The binder covers a patch of a START-like domain-containing protein from an unclassified Prevotella, where a helix face, a stretch of strand and the nearby loops present a mix of aromatic, aliphatic and charged side chains. The binder is a 118-residue nanobody, numbered sequentially along its chain rather than by an antibody scheme.

Target sequence, possibly one domain of the protein: MKKEKITIEHLLSSNSPSIIWDIVGTVHGWACWLADEVTQDQDEITFVWGKVWSHHEIRKAKLISCKNFNAIRIRWEDEEDLEAFVEIKMERTDLTGHYMLIITDFAEPNDMEQLENIWQDNLTRLHQATGL

Starting nanobody: QVQLVESGGGLVQAGGSLRLSCAASRSISFLLSIGWYRQAPGKQRELVADITSRGRTNYADSVKGRFTIARDNAKNTAYLQMNSLKPEDTAVYYCNALDPWGKGSDLWGQGTQVTVSS

This is the structural model for those sequences.
Amino acid sequence: MKKEKITIEHLLSSNSPSIIWDIVGTVHGWACWLADEVTQDQDEITFVWGKVWSHHEIRKAKLISCKNFNAIRIRWEDEEDLEAFVEIKMERTDLTGHYMLIITDFAEPNDMEQLENIWQDNLTRLHQATGL
Amino acid sequence: QVQLVESGGGLVQAGGSLRLSCAASRSISFLLSIGWYRQAPGKQRELVADITSRGRTNYADSVKGRFTIARDNAKNTAYLQMNSLKPEDTAVYYCNALDPWGKGSDLWGQGTQVTVSS
């Protein structure tokens, strides 16, 4: 079934692009809030949830594009919808000089609310772990 | 937040069978690996079986060939079929699920007691 796009916006507590990008645009930063381990070999990004000595999940994504201090886009290797991707983008606001985090993801229509809730939980973890 | 509820425990004689269920409050197609653990009195909780979101299974040596884990995403339920039960299988059984993007280790059920009599 074809997926639909969801966009989630989150105002960040920092006006430092290097601090923000180190956390939201890099694989080591993603290990702070998105998965237990995140590693990269060239264009292949591997996510691990759980511990390898217990039950765990491994999922792989292909890096589609990365523009430092701007956006990183990946596509899950198990994704069947050719137009679906995940993108994390930072954008400076005009009003305060702070940055907005803009997340794009895709889900089937019946799953859209659940996906939004998952991202809100992730953004709570981002704030708790990093202050952003 | 996802809630997990175990059921299907009880008293059974050695050699018997039980089927445990782990029902989730939201679709388990979003959940990652689901694991069944057990804890006997005075012992640490141990992983018994797990199943990934893609259906790959793993079992502790002590239960291989006797236990089967499965997930039914349409019913939001994971199962542990326990055959050829032994008194050593007596424990409280718990399910745990990994949540996408980092919260799976905190998703535990309340547990269900399994007692195997000789």

Every structure and every shift in binding here comes from computation, not experiment. Each step makes one change to the parent sequence, the best design up to that point, and is judged against it.

## Step 1: G35T

What does G35T do at the end of the binder's CDR1?

Prediction: It comes out far behind, and the parent sequence stays. The glycine only grazes target H55, and with threonine no reliable complex emerges. There may be no room for a branched side chain beside that histidine.

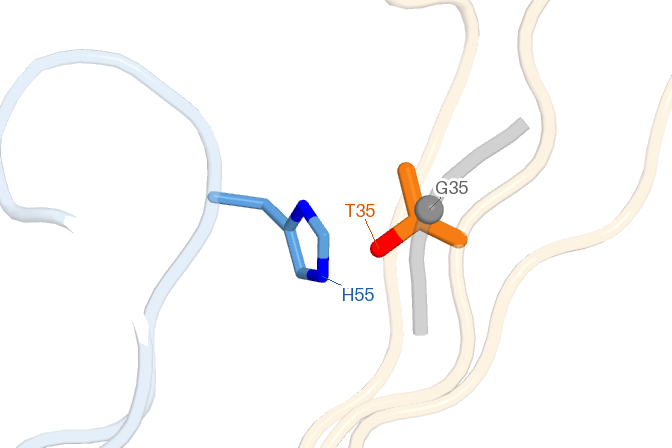
G35T beside target H55, with the old side chain in gray, the new one in orange and target residues in blue. Here and below, any dashes link polar atoms that lie close in one sampled model; only those that persist from model to model count as bonds in the text.

## Step 2: D50L

How does D50L fare in CDR2?

Prediction: Leucine falls far behind and is dropped. The aspartate rests against target H55, while the variant has no convincing bound arrangement. A histidine ring may prefer a polar, acidic neighbor to a greasy one.

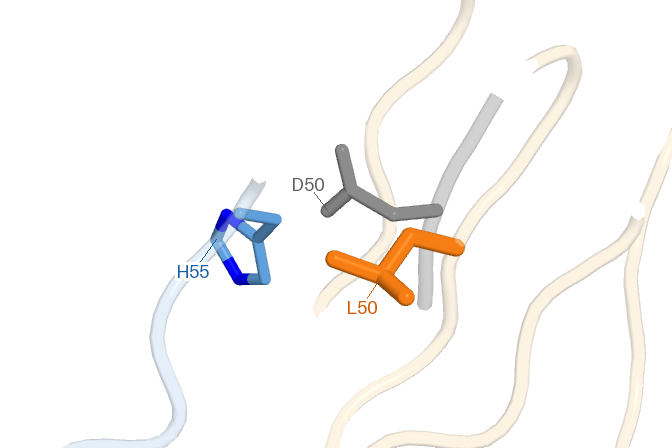
D50L next to target H55.

## Step 3: W101F

What follows from W101F in CDR3?

Prediction: The variant comes out behind, so tryptophan remains. It lies against target L34, I118, W119 and N122, whereas phenylalanine leaves the docking uncertain. A smaller ring with no hydrogen-bonding group may hold this pocket less well.

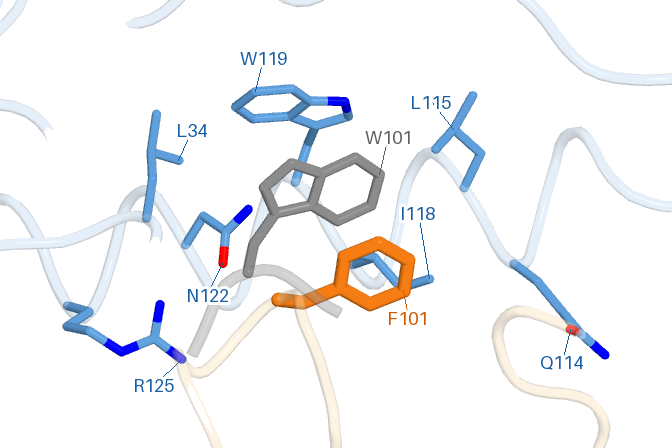
W101F, laid onto the earlier design's pose, among target L34, I118, W119 and N122.

## Step 4: F30L

Where does F30L, in CDR1, leave the design?

Prediction: It comes out ahead and becomes the parent sequence. Leucine keeps phenylalanine's contacts with target D111, Q114 and I118 and adds L115. Binder S29 gains a hydrogen bond to target D111, and the backbone of binder S27 gains one to target Q114. The smaller side chain seems to let the loop settle against the helix.

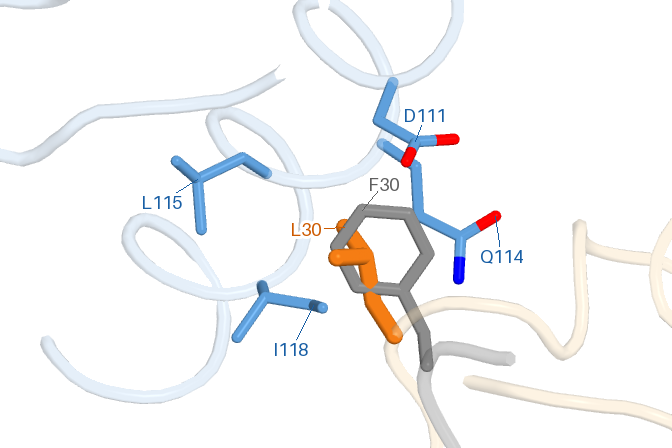
F30L against target D111, Q114, L115 and I118.

## Step 5: A97T

What comes of A97T at the base of CDR3?

Prediction: Threonine lands behind, and alanine stays. Both merely brush target H55, though binder R26 loses contact with target Q114. The local contacts do not explain the result.

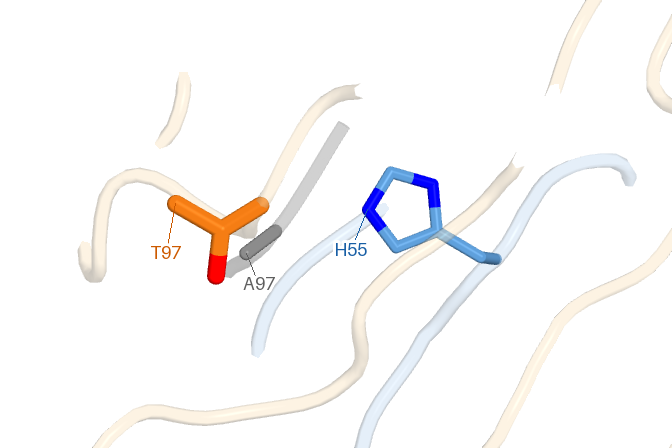
A97T near target H55.

## Step 6: S53P

How does CDR2 respond to S53P?

Prediction: The design drops far behind and is set aside. Serine hydrogen-bonds to target E57 through both backbone and side chain. Proline has neither a backbone NH nor a hydroxyl, which plausibly explains why no dependable complex is found.

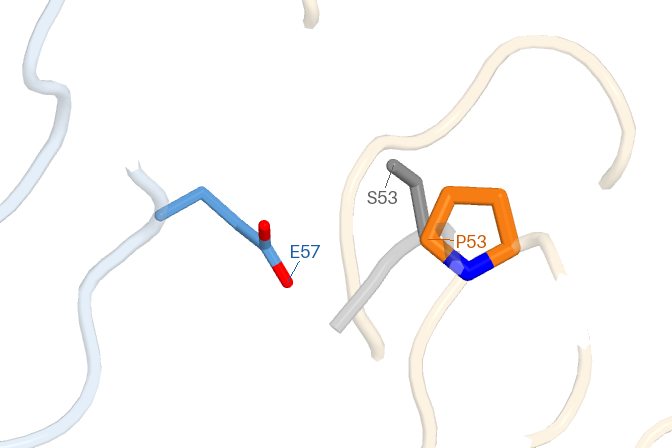
S53P beside target E57.

## Step 7: S33Y

What is the effect of S33Y in CDR1?

Prediction: This change finishes far behind, leaving serine in place. The serine sits against target H55 and H56 and makes a backbone hydrogen bond to E57. Tyrosine yields no trustworthy placement, perhaps because its ring cannot fit so close a junction.

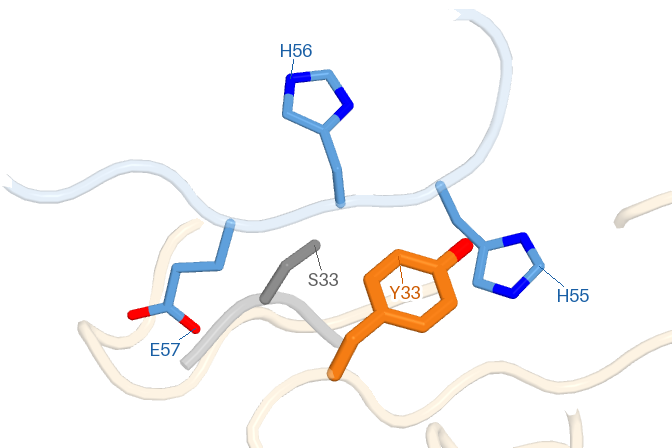
S33Y by target H55, H56 and E57.

## Step 8: P100I

What does P100I bring to CDR3?

Prediction: Isoleucine comes out ahead and is carried forward. Proline touches target I118 and makes a backbone hydrogen bond to W49, while isoleucine only skims target R59 and I118. The gains lie elsewhere: binder W101 packs against target W49, and the backbone of binder G104 bonds to target D36. Releasing proline's constraint may let the loop seat better.

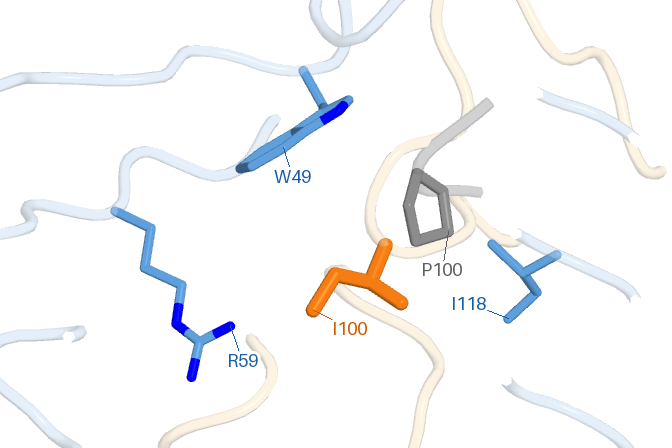
P100I near target W49, R59 and I118.

## Step 9: W101Y

How does W101Y play out in the current CDR3?

Prediction: Tyrosine moves ahead and joins the parent sequence. It gives up tryptophan's contacts with target F47, W49 and V86 but keeps L34, W76, I118 and W119. It also hydrogen-bonds to target D105 and adds a backbone bond to N122. A ring with a polar tip appears to suit a greasy pocket containing an aspartate. Phenylalanine lacks that tip, although it was tried in an earlier parent sequence.

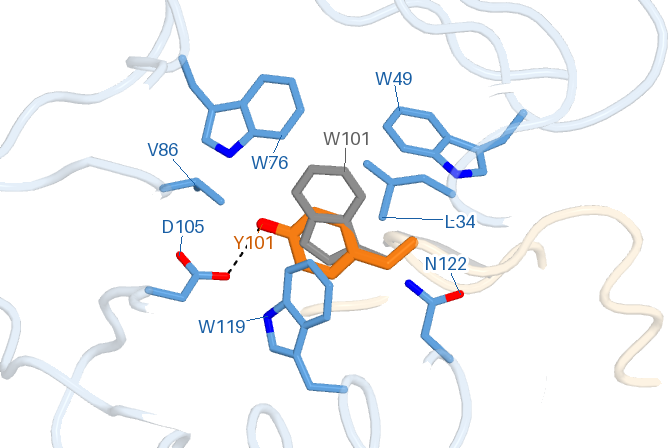
W101Y among target L34, W49, W76, D105, W119 and N122.

## Step 10: L32S

What happens with L32S in CDR1?

Prediction: Serine comes out far behind and is discarded. Leucine lies against target W49 and E57, but serine reaches only E57. Binder S33 trades its backbone bond to target E57 for a bond to the H56 backbone, and binder R54 loses a salt bridge with target D78. Hydrophobic cover on the tryptophan probably steadies this region.

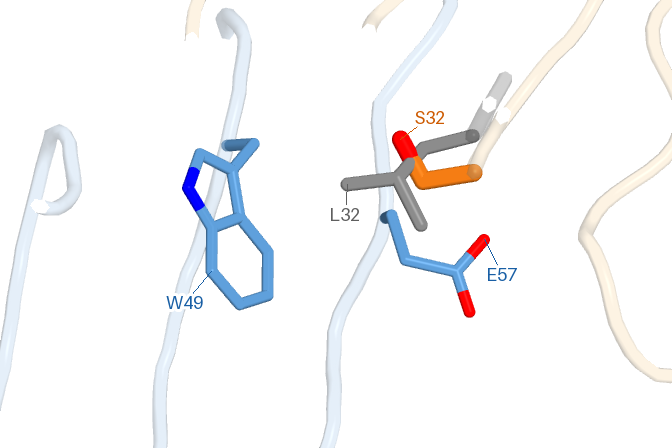
L32S with target W49 and E57.

## Step 11: L30Y

How does L30Y compare in CDR1?

Prediction: It ends up behind, so leucine stays. Both residues touch target D111, Q114, L115 and I118. With tyrosine, binder R26 gains a salt bridge to target D121, but binder D99 sits near that same negative charge, and binder S29 loses its bond to target D111. As with phenylalanine, a ring may keep the loop from its best fit.

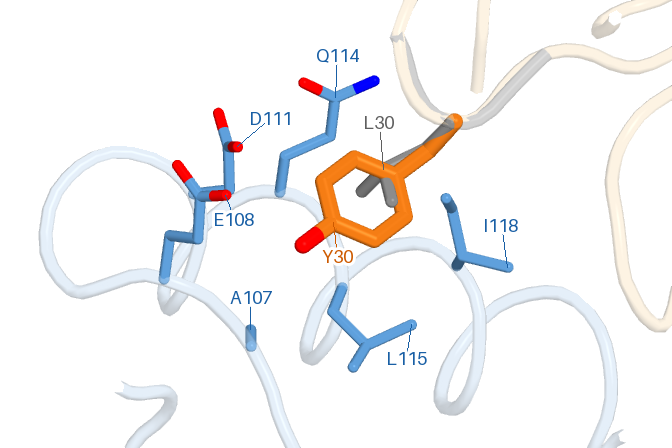
L30Y against target D111, Q114, L115 and I118.

## Step 12: I100A

Where does I100A put the design?

Prediction: Alanine comes out far behind and is not kept. In the current parent sequence isoleucine packs against target I118, which alanine hardly reaches. Despite some new contacts, binder Y101, K103 and G104 lose their respective holds on target L34, W33 and D36. This suggests that CDR3 needs bulk here, beyond simple freedom from proline.

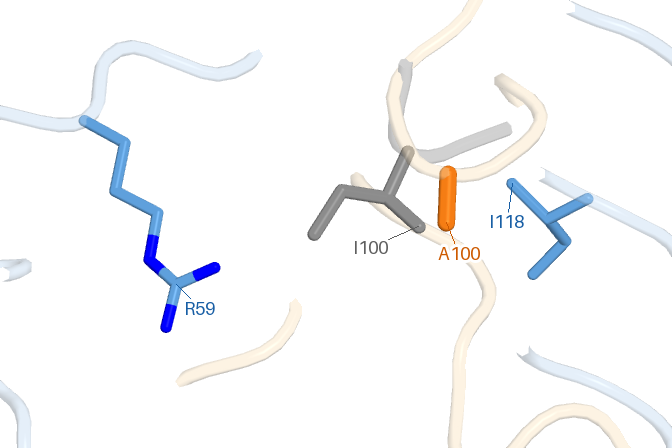
I100A near target R59 and I118.

## Step 13: S33A

What does S33A mean for CDR1?

Prediction: The variant trails far behind, and serine is retained. The serine contacts target H56 and bonds to E57 through its backbone. Alanine could in principle do both, yet no credible complex forms. The hydroxyl may matter, though these contacts do not show how.

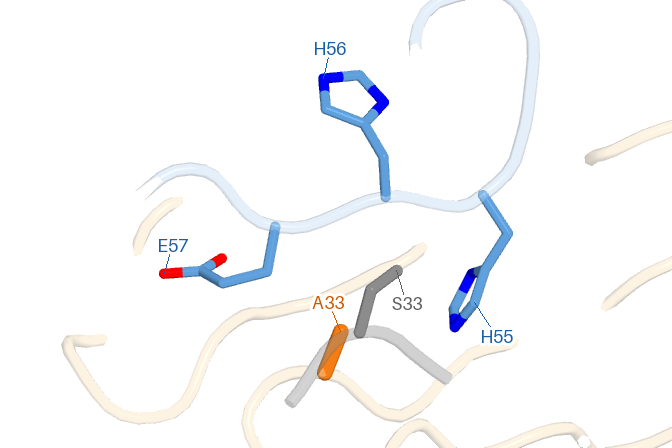
S33A by target H55, H56 and E57.

## Step 14: S33P

And what about S33P at the same position?

Prediction: Proline finishes far behind too, and the parent sequence stands. It removes the hydroxyl along with the backbone NH that could bond to target E57, and its placement is unreliable. Taken together, the replacements suggest a need for something both small and polar.

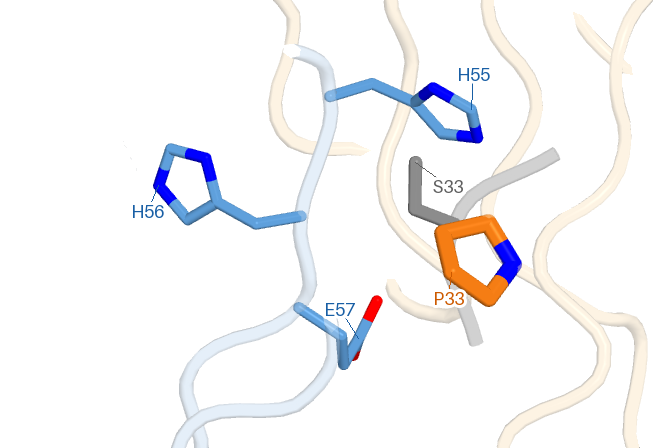
S33P alongside target H55, H56 and E57.

## Step 15: Y101K

How does Y101K fare in CDR3?

Prediction: Lysine comes out far behind, so tyrosine stays. The pocket contacts and the bond to target D105 vanish, leaving contact with D121 and a backbone bond to R125. Binder K103 also loses target C32, W33 and A35. A flexible, charged chain seems a poor substitute for a ring anchoring the loop.

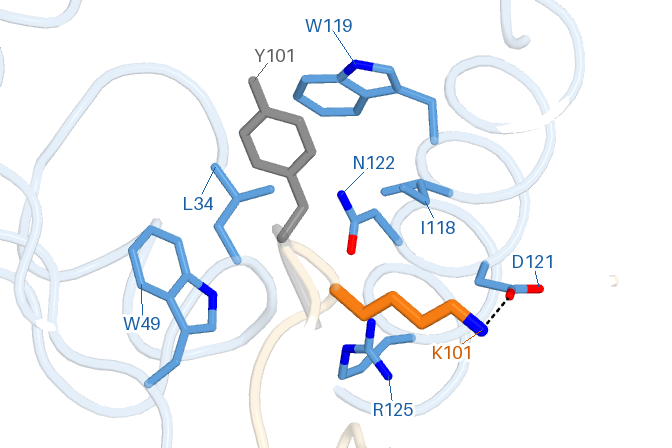
Y101K among target L34, I118, W119, D121 and R125.

## Step 16: D99T

What results from D99T in CDR3?

Prediction: Threonine comes out ahead and enters the parent sequence. Neither residue does much directly: aspartate grazes target W49 and I118, and threonine only W49. However, binder S33 and the backbone of binder G35 gain hydrogen bonds to target H55, and binder I100 now packs against target W49. Removing a charge that lay near target D121 in some earlier models may also help.

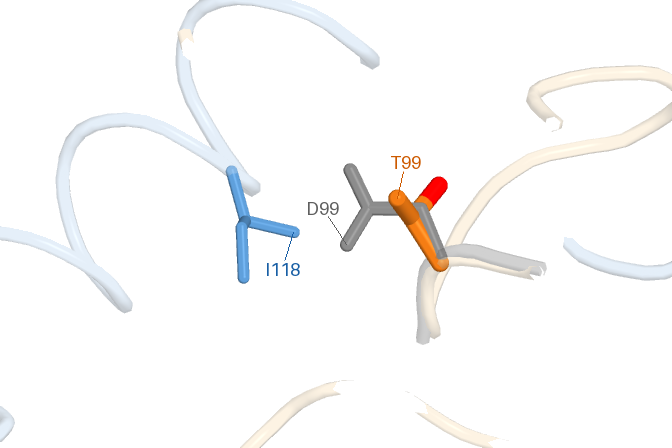
D99T near target I118.

## Step 17: G102K

What does G102K do in CDR3?

Prediction: It comes out about level, and glycine is kept. Both residues pair backbone to backbone with target L34. Lysine loses a backbone bond to target W49 but lies against R125, to which binder K103 gains a backbone bond. The gains and the loss may simply cancel.

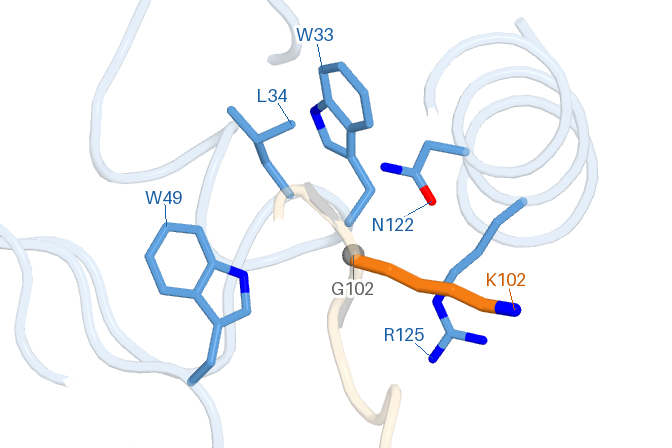
G102K near target L34, W49 and R125.

## The resulting design

The best design combines F30L, D99T, P100I and W101Y. It comes out far ahead of the start in the prediction, with a confidently modelled interface.

Its sequence: QVQLVESGGGLVQAGGSLRLSCAASRSISLLLSIGWYRQAPGKQRELVADITSRGRTNYADSVKGRFTIARDNAKNTAYLQMNSLKPEDTAVYYCNALTIYGKGSDLWGQGTQVTVSS

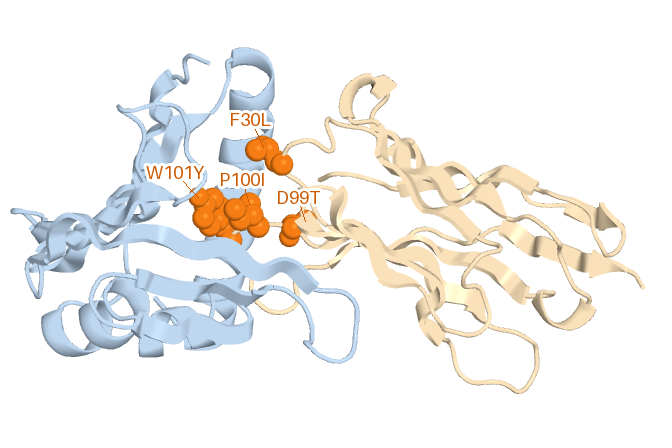
The whole final complex, with the target in pale blue, the binder in pale orange and side chains that differ from the start as orange spheres.

## What this target wants

The predictions favor tyrosine at binder position 101, filling the pocket of target L34, W76, I118 and W119 and bonding to D105. They also favor aliphatic side chains around it: binder L30 on the helix, L32 on target W49, and I100 between target W49 and I118. Neutral threonine is preferred to aspartate at binder position 99.

Target H55 is the other hub, surrounded by binder S33, G35, Y37, L47, D50, N96 and L98, while binder S33 and S53 bond to target E57. Binder residues 102 to 104 add backbone bonds along the target stretch from W33 to D36, with room for lysine at 102.

In the binder, the predictions argue against rings at 30, shrinking 32 or 100, and lysine or phenylalanine at 101. They also favor leaving S33, G35, D50, S53 and A97 alone, since every replacement tried there comes out behind.